# Nanobody against a RelE/StbE-family toxin: what each replacement did to the predicted interface

The starting design was a nanobody of 126 residues. The target was a type II toxin-antitoxin system mRNA interferase toxin of the RelE/StbE family, from Pseudobdellovibrionaceae; toxins of this family typically cut messenger RNA. The sequence used may be only one domain of the protein.

Target: MWDVFEKKSAVKNIDKLPPSILEKYEFWKSVVQVSGTEGLKAFSGFKDHALKGEWKGFRSSYLNDAFRVIYQIERNEVRIFVIDVNHHDYRRK

Starting design: QVQLVESGGGLVQAGGSLRLSCAASGNIDRIKMMGWYRQTPGSQRELVATIFGSNLDNAGNTNYVDSVKGRFTISGDNAKNTVYLQMSSLKPEDTAVYYCNLLKRPPGSPKNEAYWGQGTQVTVSS

Nothing here was measured in a lab: the structures were modelled, and each effect was called from how a structure prediction model rated the interface. Whether any of these designs really binds is unknown.

The starting nanobody could not be placed on the target with confidence, so its original side chains had no dependable contacts to describe. Each candidate below was built on the incumbent, meaning the best design so far. Numbering simply counts along each chain, so it will not match the usual antibody schemes.

## CDR2 position 50 and the bend of CDR3

The first candidate carried one replacement in the binder's CDR2, T50→R. Predicted binding was reduced, and the starting design stayed the incumbent. Neither the threonine nor the arginine had a reliably placed partner on the target. The swap put a large, positively charged side chain where a small, neutral one had been, and that may have suited this spot poorly. Without a trustworthy pose, this is only an inference.

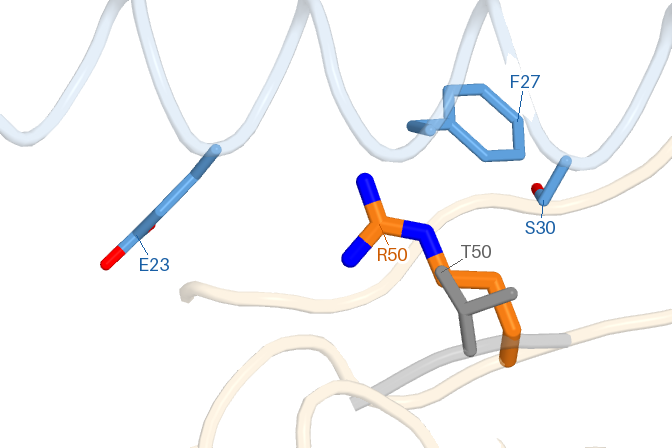
Close-up of T50→R, with the old side chain in gray, the new one in orange and target residues E23, F27 and S30 in blue. The close-ups each come from a single predicted structure, whose polar contacts are dashed; the description keeps to bonds found in a majority of the models.

The next candidate moved to the binder's CDR3 with P106→I. Predicted binding was unchanged, so the incumbent was kept. Proline is rigid and isoleucine is more flexible, but both are nonpolar. No dependable contact was seen for either one, so the model gave no sign that this side chain mattered to the target.

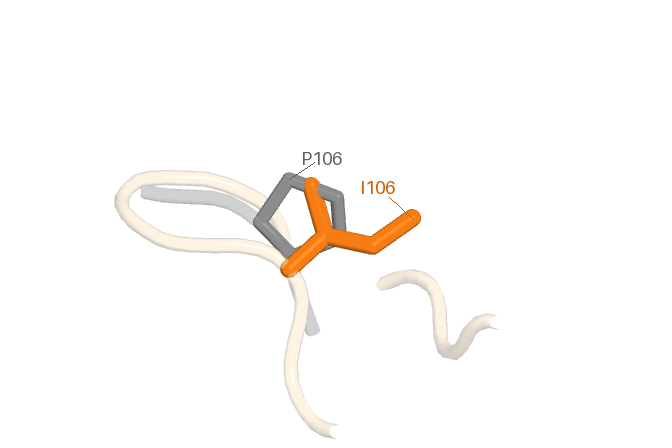
Close-up of P106→I, where no target residue is close enough to be drawn.

## The nonpolar side chains of CDR2 and CDR3

At binder position 52, in CDR2, a candidate tried F52→I. Predicted binding was unchanged, and F52 stayed in the incumbent. The original phenylalanine had no confident placement. The isoleucine did get one, resting against E23 and F27 on a helix of the target. A nonpolar side chain beside F27 is sensible chemistry, yet this contact alone brought no predicted gain.

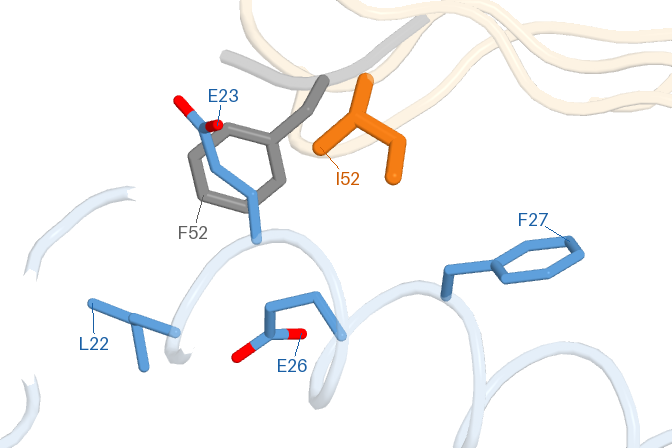
Close-up of F52→I, with target residues L22, E23, E26 and F27.

In CDR3, the replacement was L103→V. Predicted binding was again unchanged, and the incumbent kept L103. Valine is a slightly smaller nonpolar side chain, so the character of the position was barely altered. Neither version was placed well enough to name its partners.

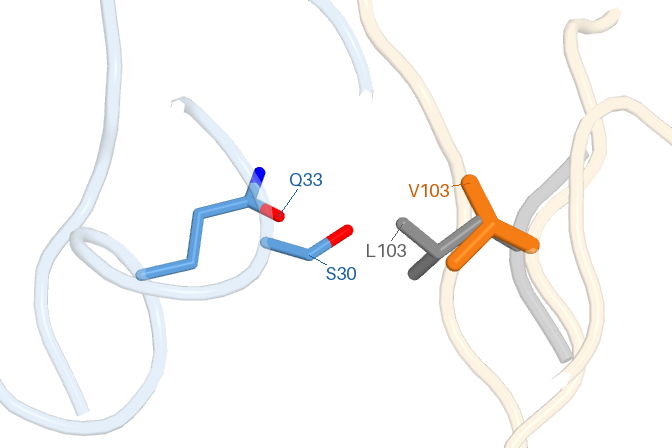
Close-up of L103→V, with target residues S30 and Q33.

## CDR1 position 33 alongside CDR3

One candidate combined M33→L in CDR1 with L103→N and R105→N in CDR3. Predicted binding was reduced, and the incumbent was retained. None of the three positions had a confident contact before or after. Exchanging the nonpolar L103 for polar asparagine may have contributed, but the three replacements were not separated.

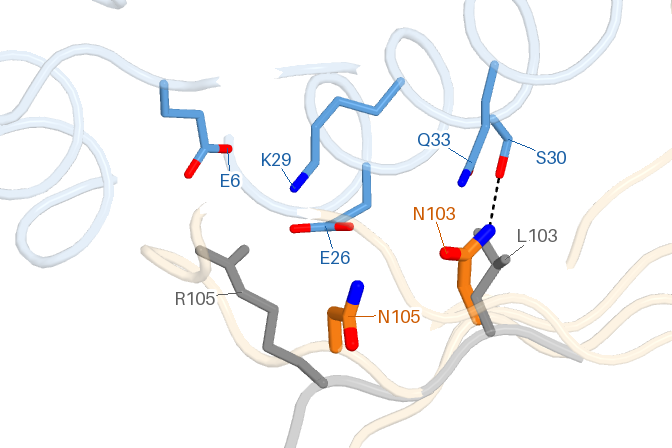
Close-up of R105→N and L103→N, with target residues E6, E26, K29, S30 and Q33.

Another candidate touched the same three positions with M33→D, L103→Y and R105→N. Predicted binding was reduced here too, so nothing was carried forward. The contacts were unresolved on both sides of the comparison. One possible factor was the aspartate, which put a negative charge where a nonpolar methionine had been. The combination does not show which replacement was responsible.

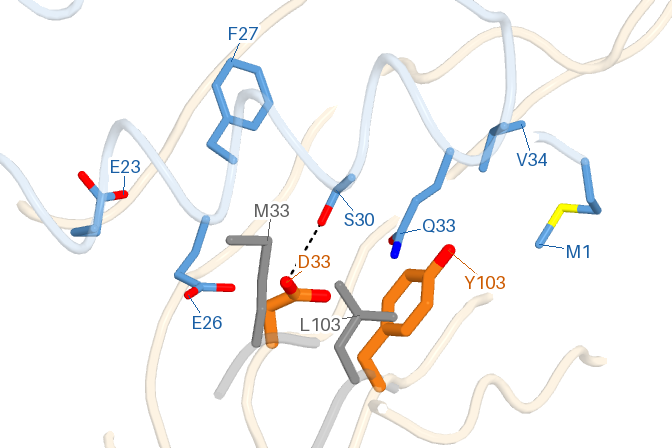
Close-up of M33→D and L103→Y, with target residues M1, E23, E26, F27, S30, Q33 and V34.

P107→S followed, again in the binder's CDR3. Predicted binding was unchanged, and the incumbent kept its proline. Serine is smaller, polar and less rigid, but neither residue had a dependable target contact. The side chain at 107 was probably not doing much at the interface.

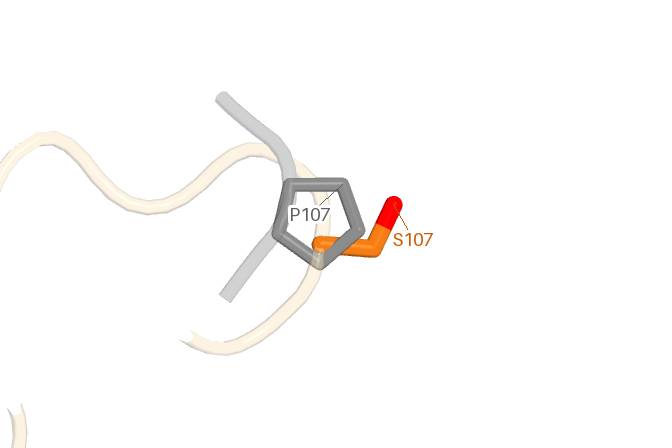
Close-up of P107→S, where no target residue is close enough to be drawn.

The next candidate joined M33→I in CDR1 to P110→V and N112→K in CDR3. Predicted binding was reduced, and the incumbent stood. Isoleucine kept position 33 nonpolar, valine did the same at 110, and lysine added a positive charge at 112. No confident contacts were available for any of them, so the model offered no clear explanation for the drop.

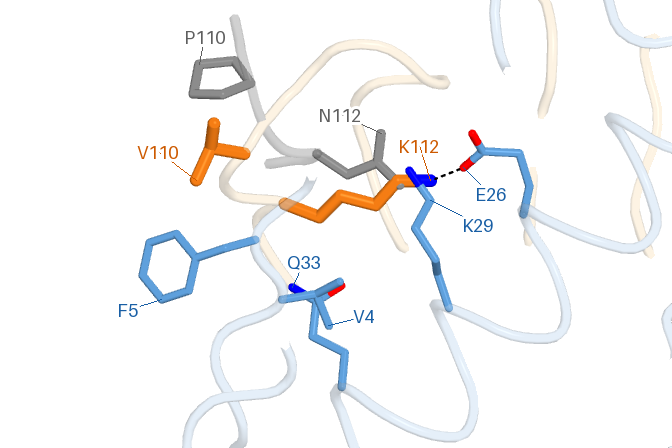
Close-up of N112→K and P110→V, with target residues V4, F5, E26, K29 and Q33.

## CDR2 and CDR3 along the target helix

A further candidate combined F52→L in CDR2 with L103→F and R105→P in CDR3. Predicted binding was improved, and all three replacements passed into the new incumbent. The binder's L52 now rested against the target's E23 and F27, while F103 packed against S30 and V34 farther along the helix. P105 made no lasting contact with the target. The new nonpolar contacts, including an aromatic ring against V34, plausibly helped, but the gain belonged to the set and could not be assigned to one residue.

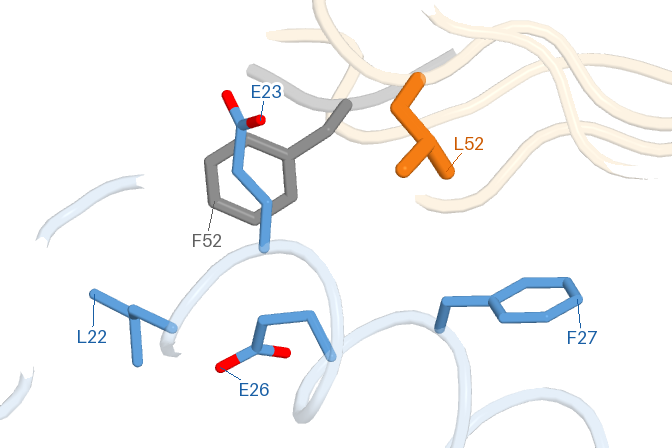
Close-up of F52→L, with target residues L22, E23, E26 and F27.

The following candidate, built on that incumbent, carried M33→P, F103→L and N112→T. Predicted binding was strongly reduced, and the incumbent was kept. In it, the binder's M33 had packed against E26, F27 and S30, F103 against S30 and V34, and N112 had hydrogen-bonded to E26. None of these contacts could be placed confidently afterwards. Losing nonpolar contact at two positions and a polar one at a third may explain the size of the drop, though not the share of each replacement.

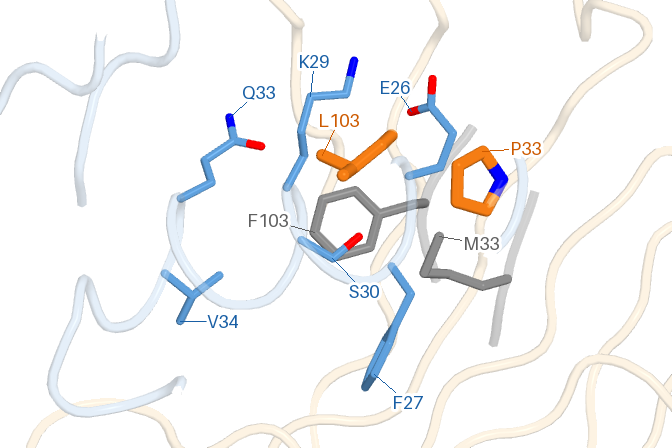
Close-up of F103→L and M33→P, with target residues E26, F27, K29, S30, Q33 and V34.

Two of those positions came up again in a candidate with M33→R and N112→Y. Predicted binding was reduced, and the incumbent held. The packing of M33 on E26, F27 and S30 and the hydrogen bond from N112 to E26 were no longer reliably modelled. Arginine replaced a nonpolar side chain with a charged one, which may have fitted less well beside F27, but the tyrosine at 112 could have been just as important.

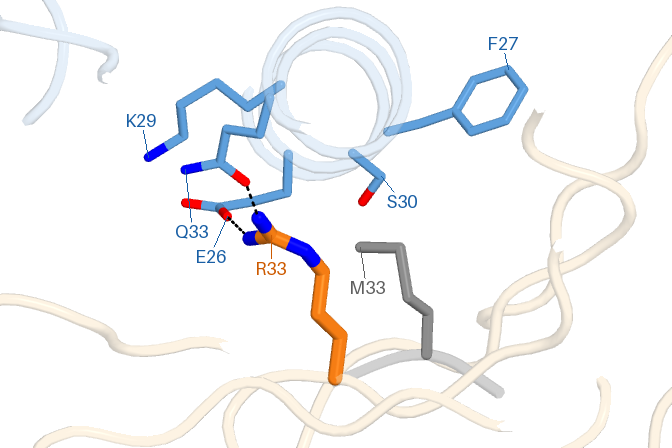
Close-up of M33→R, with target residues E26, F27, K29, S30 and Q33.

A single replacement in CDR3, P110→F, came next. Predicted binding was unchanged, and P110 stayed in the incumbent. Neither the proline nor the much larger phenylalanine held a steady contact with the target. An aromatic ring had nothing evident to pack against here.

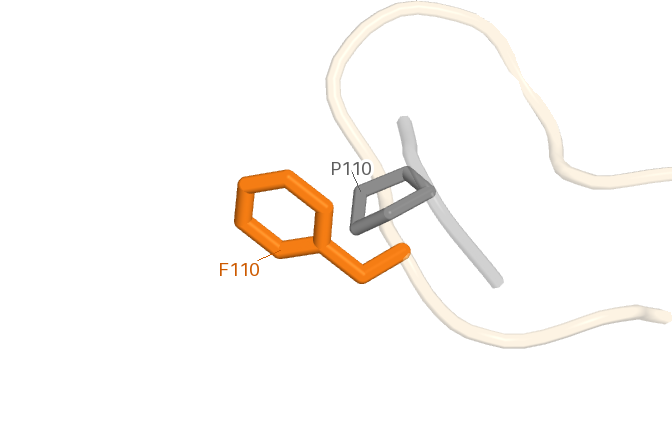
Close-up of P110→F, where no target residue is close enough to be drawn.

One candidate spread its replacements over all three CDRs: K32→N, L52→A and F103→L. Predicted binding was reduced, and the incumbent was unchanged. K32 had made no steady contact, whereas L52 had rested on E23 and F27, and F103 on S30 and V34. Both of those contacts lost their confident placement. Alanine offers much less nonpolar surface than leucine, so trimming position 52 may have hurt, but F103→L was altered at the same time.

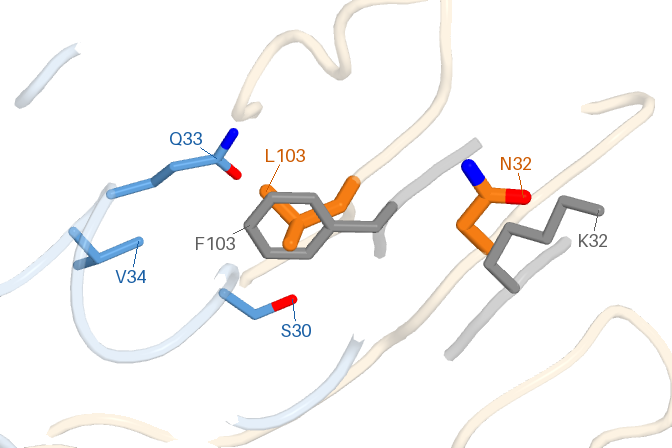
Close-up of F103→L and K32→N, with target residues S30, Q33 and V34.

## Position 50 against F27, and the polar edge at 112

Position 50 in CDR2 returned with T50→V as the only replacement. Predicted binding was improved, and V50 entered the incumbent. The binder's threonine had made only marginal contact with the target's F27; valine packed properly against it. The likely reason is that valine is nonpolar where threonine carries a hydroxyl, making it a better match for an aromatic neighbour.

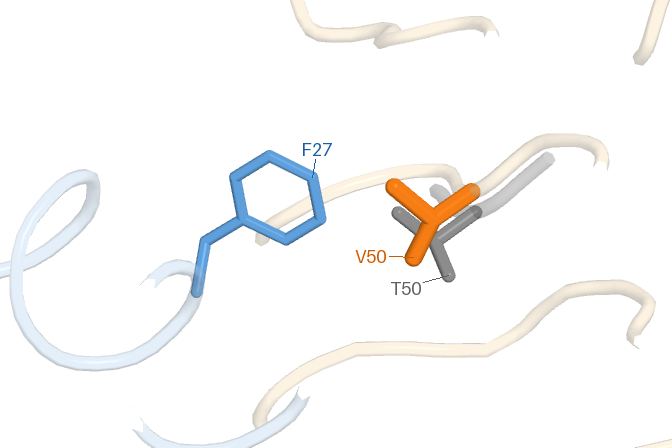
Close-up of T50→V, with target residue F27.

The next candidate paired L52→I in CDR2 with N112→R in CDR3. Predicted binding was improved, and both replacements were carried forward. I52 kept the contacts with E23 and F27 and added E26. N112 had made one hydrogen bond to E26. R112 formed a salt bridge with E26, hydrogen-bonded to its backbone and to S30 and Q33, and packed against K29, despite sitting close to that residue's like charge.

The surroundings shifted as well. The binder's Y37 gained a hydrogen bond to the backbone of S30, and L47 packed on S30 and V31, while M33 lost its packing on E26, F27 and S30. Opposite charges meeting at R112 and E26 probably helped, but the pair was not tested separately.

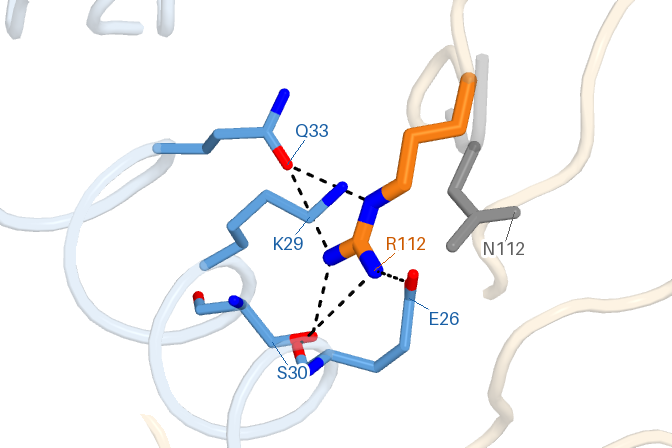
Close-up of N112→R, with target residues E26, K29, S30 and Q33.

Another candidate carried I52→F, F103→L and P110→F. Predicted binding was strongly reduced, and the incumbent remained in place. Beforehand, I52 had packed on E23, E26 and F27, and F103 on M1, S30, Q33 and V34; P110 had no steady contact. Afterwards, none of the three new side chains could be placed with confidence. P110→F alone had made no difference in an earlier incumbent, so the loss of the established nonpolar contacts at 52 and 103 is the likelier cause, though the two were not separated.

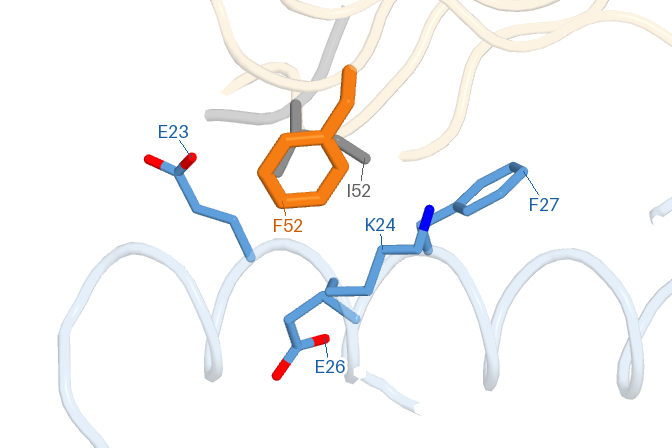
Close-up of I52→F, with target residues E23, K24, E26 and F27.

## The whole interface

The best design overall was therefore the incumbent carrying T50→V, F52→I, L103→F, R105→P and N112→R relative to the start. Its predicted binding was strongly improved over the starting design, with moderate confidence in the modelled interface.

Final design: QVQLVESGGGLVQAGGSLRLSCAASGNIDRIKMMGWYRQTPGSQRELVAVIIGSNLDNAGNTNYVDSVKGRFTISGDNAKNTVYLQMSSLKPEDTAVYYCNLFKPPPGSPKREAYWGQGTQVTVSS

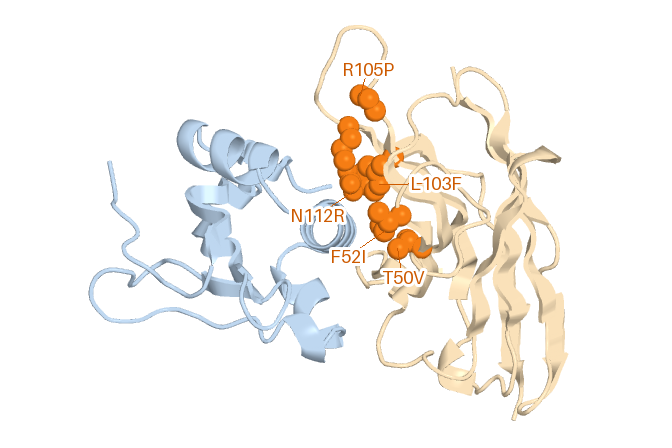
The whole final complex, with the target in pale blue, the binder in pale orange and the side chains that differ from the start as orange spheres.

## What this target wants from a binder

The predictions favor a nonpolar strip laid along the target helix from E23 to V34. At position 50, a small nonpolar side chain facing F27 is the best-supported choice: valine improved predicted binding on its own, while arginine reduced it in the starting design. At 52, leucine and isoleucine both appeared in improved designs. Alanine and a return to phenylalanine appeared in reduced ones, always with other replacements.

At 103, phenylalanine is favored for reaching S30 and V34. Going back to leucine coincided with a loss every time, though never alone. At 112, arginine suits E26, S30 and Q33, but lysine there did not rescue an earlier combination, so positive charge by itself is no guarantee.

The framework matters too. In the final model, L47 packs on F27, S30, V31 and F43, N61 hydrogen-bonds to E23, and D66 hydrogen-bonds to S44, so these residues are worth preserving.

Replacing M33 is best approached with caution, since every candidate that did so lost predicted binding, always in combination. Even so, its packing vanished in an improved design, so that contact may not be essential. Positions 106, 107 and 110 offer little to gain: single replacements there left predicted binding unchanged.